Antibody Fv variants against the bacterial molybdopterin synthase sulfur carrier subunit

Target sequence: MKLRILFFASLRDASGVGEKQMDVEPGQSVADLWQGVSAGFEQLPAKVLCAVNQEYVDNDYLLQEGDIEVAFFPPVTGG

Starting Fv, numbered sequentially along each chain (H: heavy, L: light; target residues unprefixed): VH: QVQLVQSGAEVKKPGASVKVSCKAFGYDFTDRYMHWVRQAPGQGLEWVGWIFPLVGVTNYAQKFQGRVTMTRDTSISTAYMELSRLRSDDTAVYYCARIGKPGNRVSIWGQGTMVTVSS VL: DIQMTQSPSSVSASVGDRVTIACRASESIDKGVNWYQQRPGKAPQLLIYAASNLQSGVPSRFSGSGSGTDFTLTINSLQPEDFATYYCQQVYTTPHTFGGGTKLEIK

Modelled complex:
């Protein structure tokens, strides 16, 4: 399935990428997706916040048919 | 029951600012994007932007960049849209909306806030 | 920005008629289209999401179809309560642009 992958805030700045399209297999977790798209960028954090189709999901959320957009945000600071 | 309740109607002069509020009930306010959409009298719908309340990140339509600011207060489950340097063509009903993702969730709209800009 | 061209801008029809409303995107948006009904003086209500999926509580006489750039909303057996304005919206990328609307008038 084709997904639009969006990077916001410091993730966009550090990667130099705001948006990309990828073919992704259903059943892949958002954590695995992040590991794949962040590979080779040492400045990107290992853990991020994620929204799928404009709804917050935990990192272990499994991508499904009908998912069209995955947005990554930097972790909440302060602790 | 999921509900969005907006602040009351406003009358403003050109050059002023307006801040519309949208209080969310019945769901976790931080988990969903909040959209703002406006409709001038007798006209169609126009997307203004969204805010993701969990992190406060926003995205605005280019025509509103520099004039619109979307904020939220998560402690009271309330989103805000402020529009500055108002002009007469900003006269519209402003809606907050949780525009649903694909799935079985109902799209939820506030009742609308009429903003009138006149000299 | 992706433009959504909606046609017709208005239509007059009788109770029981079949009405089809079209929406065309300026570039491919896969199935990233929602359809809304707006009755006079009310906020819009979602009818169809992801081009073809009927929102819960919406009568089965409403249906949507399309993928890529060309999309349709169909109302079978038009009822008096269907007098409203209908909007498509692309939700594929920001800005989430709306079509210009179609005003449905009942003869």

All structures and binding effects described here were predicted by a model, not measured in experiments.

1. With H:L54R included, the binder was predicted to track the parent (the best design so far, here the starting Fv) closely. In CDR-H2, the leucine lay against target Y56, and arginine kept that contact, presumably through the hydrocarbon part of its side chain. Packing between H:D31 and Y56 and between H:F52 and A51 dropped out, with little net effect. The leucine was retained.

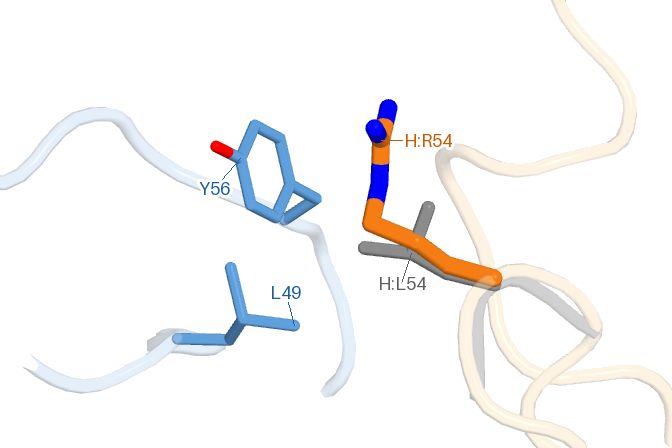
H:L54R beside target L49 and Y56, with the old side chain in gray, the new one in orange and target residues in blue. The close-ups each come from a single predicted structure, whose polar contacts are dashed; a bond that most other predictions lack is treated as absent in the text.

2. When it came to L:Y92F, predicted binding stayed about where it was. The CDR-L3 tyrosine rested against R4, hydrogen-bonded to Q21 and made a backbone hydrogen bond with R4. Phenylalanine, which lacks the hydroxyl, kept only the backbone bond, suggesting that the other contacts added little. The parent was unchanged.

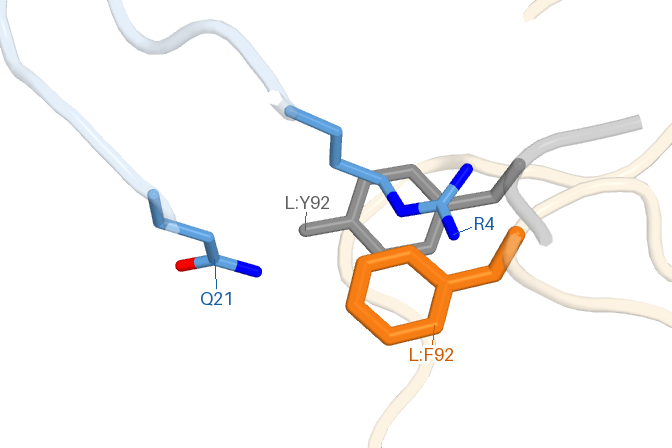
L:Y92F with target R4 and Q21.

3. Against the parent, H:Y33T was predicted to leave the Fv a far poorer binder. This CDR-H1 tyrosine sat against A51, Q54 and F73 and shared a main-chain hydrogen bond with Q54. The mutant could not be placed reliably on the target, so its contacts were unknown. A short, branched threonine probably could not span the surface that the ring had covered, and the tyrosine stayed.

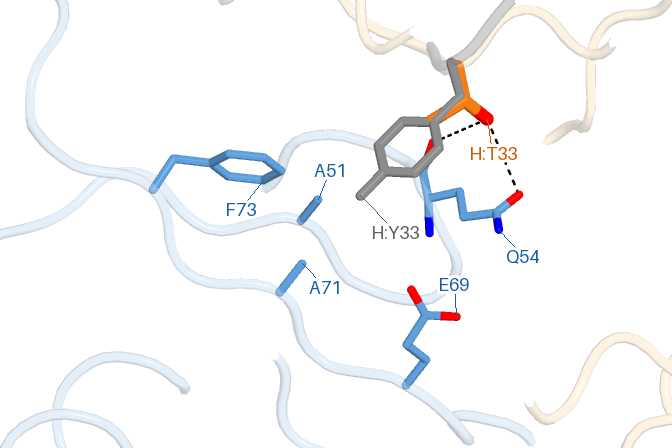
H:Y33T among target A51, Q54, E69, A71 and F73.

4. Relative to the parent, H:F52Y probably bound worse, according to the model. The CDR-H2 phenylalanine nestled against A51, Y56 and F73, a largely nonpolar patch. No dependable arrangement of the complex emerged with tyrosine. One possible reason was that the site had neither room nor a partner for the added hydroxyl. The replacement was dropped.

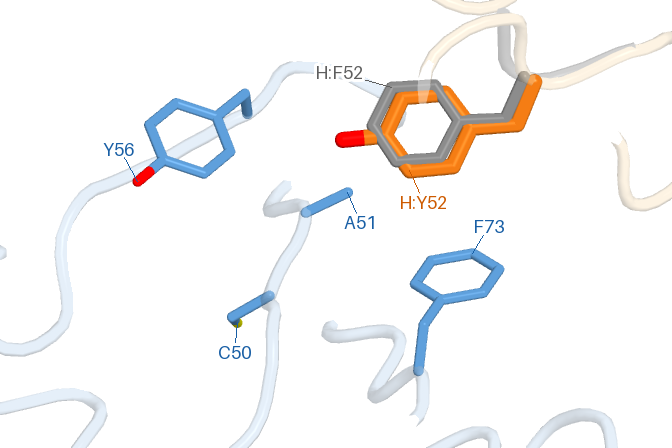
H:F52Y with target C50, A51, Y56 and F73.

5. As long as it carried H:R32W, the binder was expected to underperform the parent. The CDR-H1 arginine lay along E55 and formed a salt bridge with it. Tryptophan is bulky and neutral, so loss of the charge pair was a plausible cause, although the mutant's position on the target was too uncertain to read contacts from. Arginine was kept.

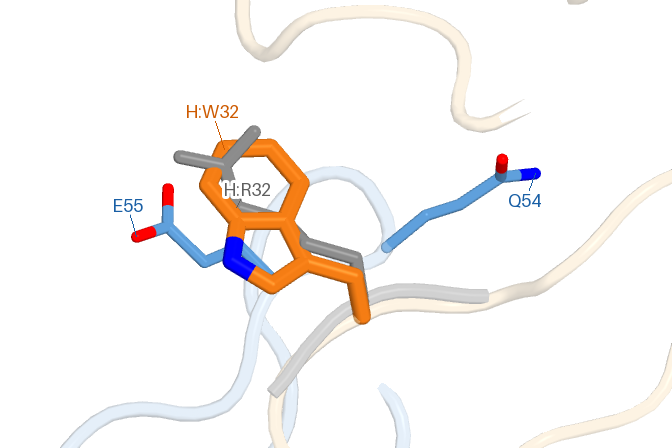
H:R32W next to target Q54 and E55.

6. With H:D31H, modelled binding to the target got better. At this CDR-H1 position, aspartate and histidine both leaned on Y56 and made a backbone-to-backbone hydrogen bond with it, so the contacts alone did not explain the gain. An imidazole may have suited the tyrosine ring better than a carboxylate did, and removing a negative charge near E55 may also have helped. This mutant became the parent.

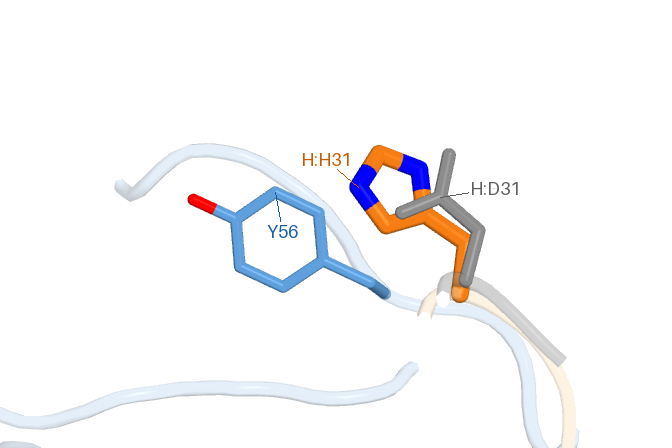
H:D31H beside target Y56.

7. Against the new parent, H:F52P was predicted to make a much poorer binder. Proline removed the aromatic ring that had met A51, Y56 and F73, and the model gave no trustworthy picture of the resulting complex. Besides covering less surface, proline restricts the backbone and might have distorted CDR-H2. It was not carried forward.

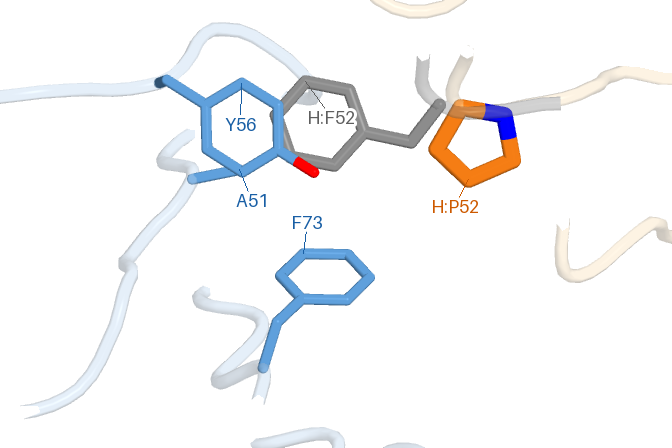
H:F52P with target A51, Y56 and F73.

8. Relative to the parent, H:F52T was computed to bind far worse. How this mutant sat on the target also remained unresolved. Threonine lacks proline's backbone restriction, so the simplest reading of both results was that a small side chain could not replace the phenyl ring against A51, Y56 and F73. The parent stood.

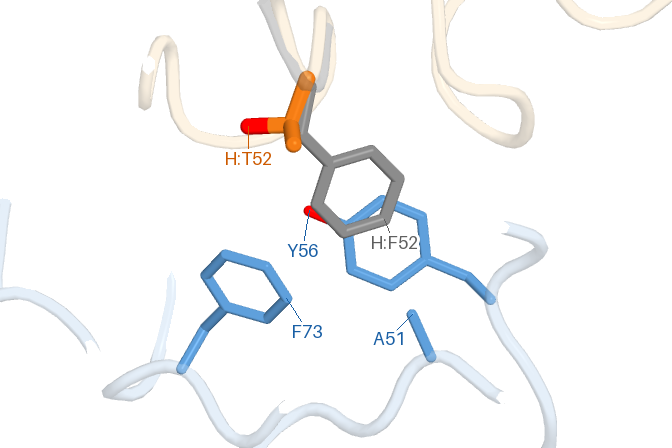
H:F52T with target A51, Y56 and F73.

9. With H:F52W in place, the binder was predicted to fall short of the parent. Tryptophan reached A51, Y56 and F73 just as phenylalanine had, but nearby H:Y33 lost its contact with F73. The larger ring may have crowded a patch that the two binder residues shared, which would make size matter as well as aromatic character. Phenylalanine was retained.

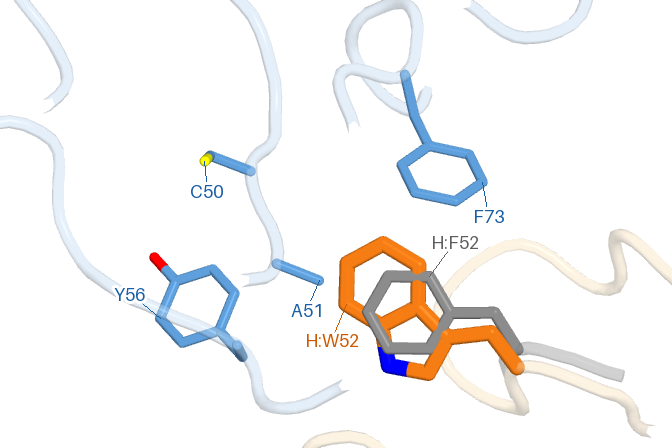
H:F52W among target C50, A51, Y56 and F73.

10. In the case of L:H96Y, predicted binding improved. The CDR-L3 histidine only grazed Q54, whereas tyrosine formed a hydrogen bond with it. The longer side chain probably brought a hydroxyl within reach of the glutamine, letting the light chain engage a residue already held by H:Y33 and H:H35. The replacement joined H:D31H in the parent.

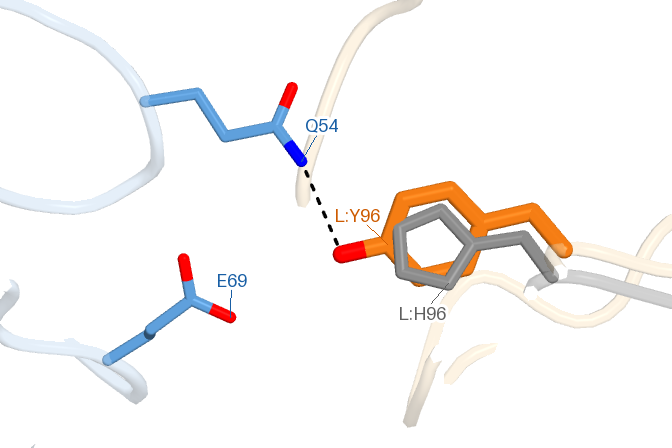
L:H96Y near target Q54 and E69.

11. Compared with that parent, H:F52D was predicted to leave the Fv a far weaker binder. Aspartate still touched Y56 and added a hydrogen bond to it, but gave up the contacts with A51 and F73. H:V57 also came away from F73. The new bond apparently could not repay the lost nonpolar packing and the cost of placing a charge by this patch. The mutant was set aside.

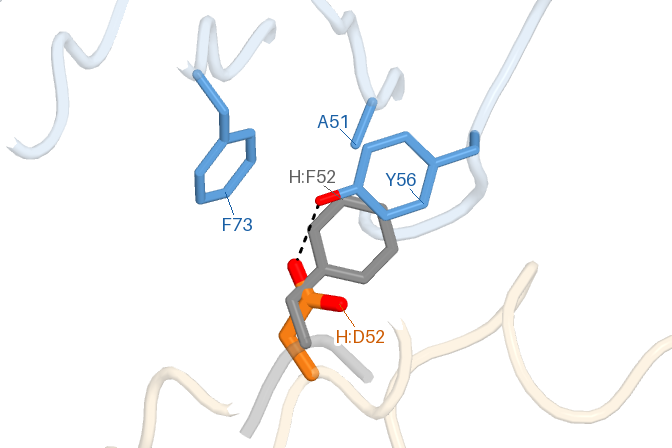
H:F52D with target A51, Y56 and F73.

12. Relative to the parent, H:R32K probably bound about the same, by the model's estimate. Lysine reproduced both the packing against E55 and the salt bridge. Taken with the tryptophan result, this suggested that the position needed a long, positively charged side chain more than arginine in particular. With no clear gain, the parent kept H:R32.

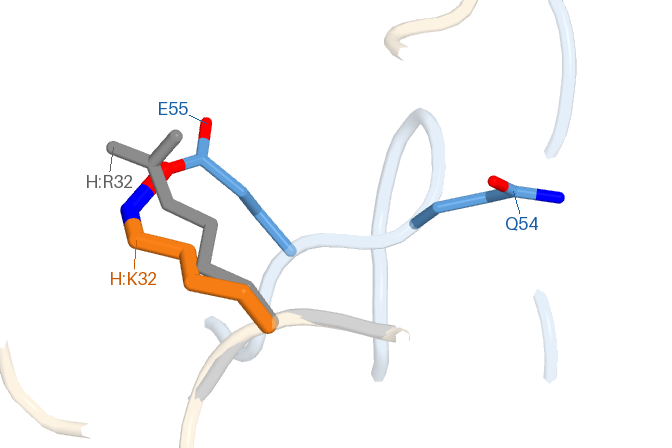
H:R32K next to target Q54 and E55.

13. As long as H:Y33Q was included, the binder was expected to trail the parent by a wide margin. The model did not settle on a reliable complex, leaving open whether any of the tyrosine's contacts with A51, Q54 and F73 survived. Glutamine reaches farther than threonine, but its flexible, polar side chain was probably no substitute for a broad ring. Tyrosine remained.

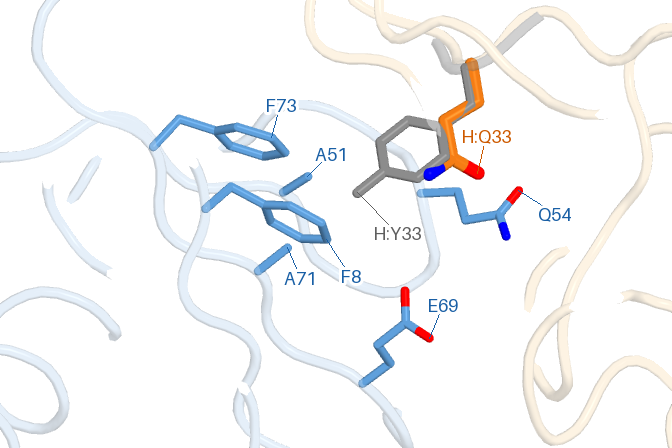
H:Y33Q laid onto the parent's pose, with target F8, A51, Q54, E69, A71 and F73.

14. When it came to H:H31W, computed binding got worse. Tryptophan preserved the histidine's main-chain hydrogen bond and its packing with Y56, so the contacts offered no explanation. The indole may have been too bulky here, or histidine's greater polarity may have been useful. The parent kept H:H31.

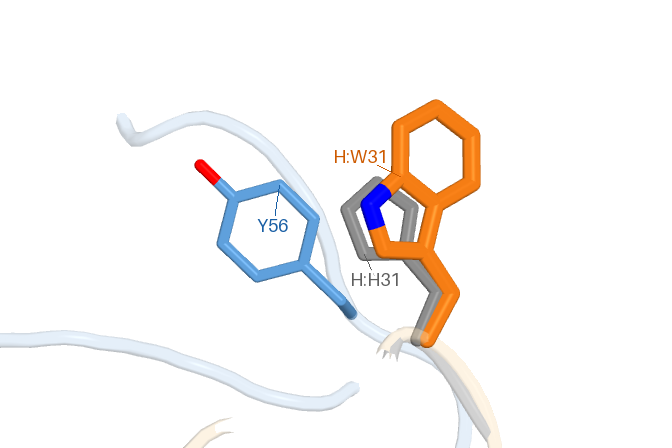
H:H31W beside target Y56.

15. Against the parent, H:P102G was predicted to yield a better binder. The parent's CDR-H3 proline made a backbone hydrogen bond with N53 and rested on I68, while glycine only brushed N53, G66 and I68. The gains appeared elsewhere in the loop: H:R98 formed a salt bridge with E55, H:K101 made a backbone hydrogen bond with N53, and the main chain of H:G103 bonded to that of G66. Glycine's flexibility probably let the loop settle into a shape that proline had prevented. This mutant became the parent.

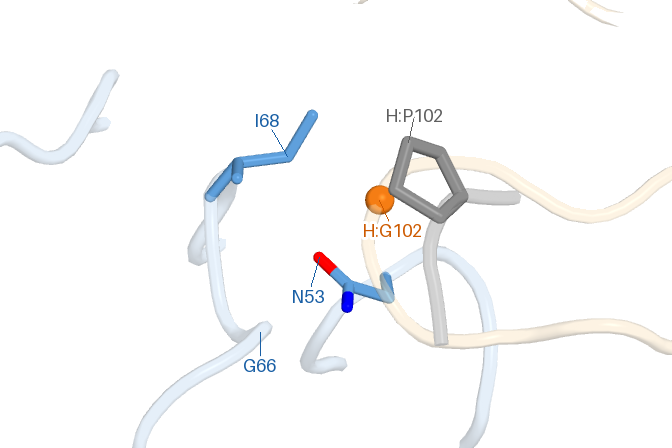
H:P102G with target N53, G66 and I68.

16. Relative to the updated parent, L:Y96N was modelled as a weaker binder. The tyrosine's hydrogen bond to Q54 gave way to a marginal contact, and the salt bridge between H:R98 and E55 was also lost. Asparagine can form hydrogen bonds but, like the original histidine, seemed too short to make this one. Tyrosine was kept.

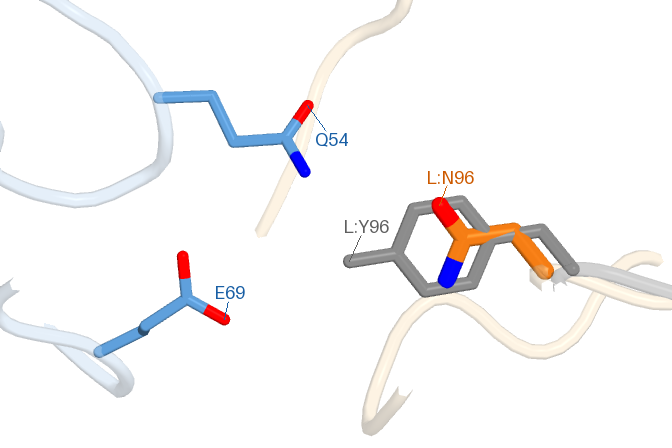
L:Y96N near target Q54 and E69.

17. With H:Y33W included, the binder was predicted to underperform the parent by a large amount. Tryptophan itself kept the contacts with A51, Q54 and F73, including the main-chain bond to Q54. Around it, however, H:F52 lost touch with A51, and E55 lost both its salt bridge with H:R98 and its hydrogen bond with H:N104. The larger ring appeared to fit only at the expense of its neighbours, and it was not adopted.

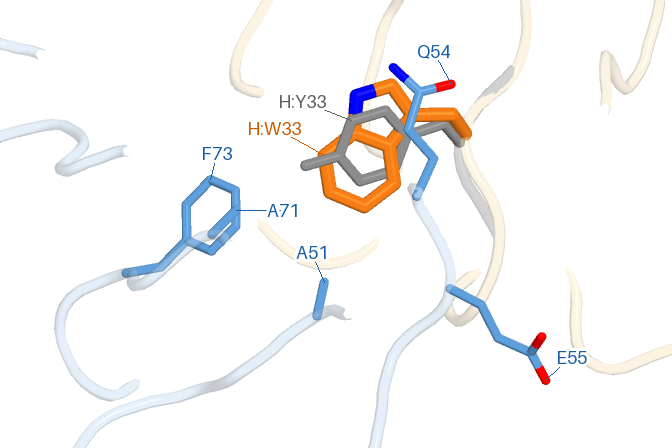
H:Y33W among target A51, Q54, E55, A71 and F73.

The best design overall was H:D31H + L:H96Y + H:P102G. It was predicted to bind far better than the starting Fv, and its interface was modelled with confidence.

Final Fv: VH: QVQLVQSGAEVKKPGASVKVSCKAFGYDFTHRYMHWVRQAPGQGLEWVGWIFPLVGVTNYAQKFQGRVTMTRDTSISTAYMELSRLRSDDTAVYYCARIGKGGNRVSIWGQGTMVTVSS VL: DIQMTQSPSSVSASVGDRVTIACRASESIDKGVNWYQQRPGKAPQLLIYAASNLQSGVPSRFSGSGSGTDFTLTINSLQPEDFATYYCQQVYTTPYTFGGGTKLEIK

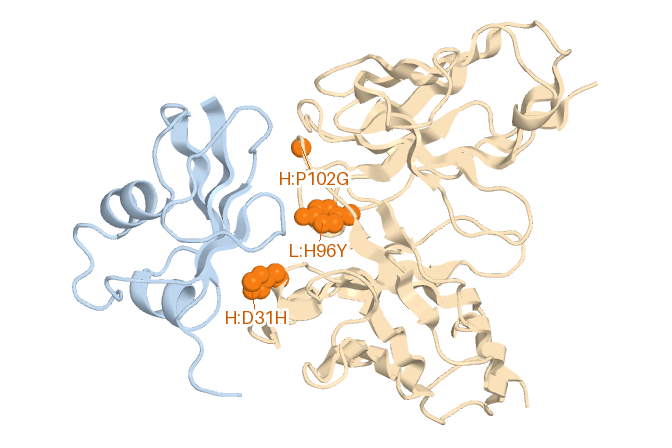
The whole final complex, with the target in pale blue, the binder in pale orange and the replacements H:D31H + L:H96Y + H:P102G as orange spheres.

The predictions favored a binder that covered the target's A51, Y56 and F73 patch with closely fitted aromatic rings: tyrosine at H:33 and phenylalanine at H:52. Every replacement tried at either position lowered predicted binding. H:W50, H:V55 and H:V57 extended the nonpolar contact across F8 and F73, although they were not varied.

Along Q54, E55 and Y56, the predictions favored a suitable partner for each residue. Q54 took hydrogen bonds from H:H35, the backbone of H:Y33 and a tyrosine at L:96, where reach appeared to matter. E55 paired with a positive side chain at H:32, either arginine or lysine, and also met H:R98 and H:N104. Beside Y56, histidine was preferred at H:31. In CDR-H3, glycine was preferred to proline at H:102, apparently because it helped the rest of the loop reach the target. H:54 and L:92 each tolerated the one replacement tried.

The choices to avoid, according to the model, were small or nonaromatic side chains at H:33 and H:52, an added hydroxyl at H:52, a short polar residue at L:96, and tryptophan at H:31, H:32, H:33 or H:52, even where it kept the contacts of the residue it replaced.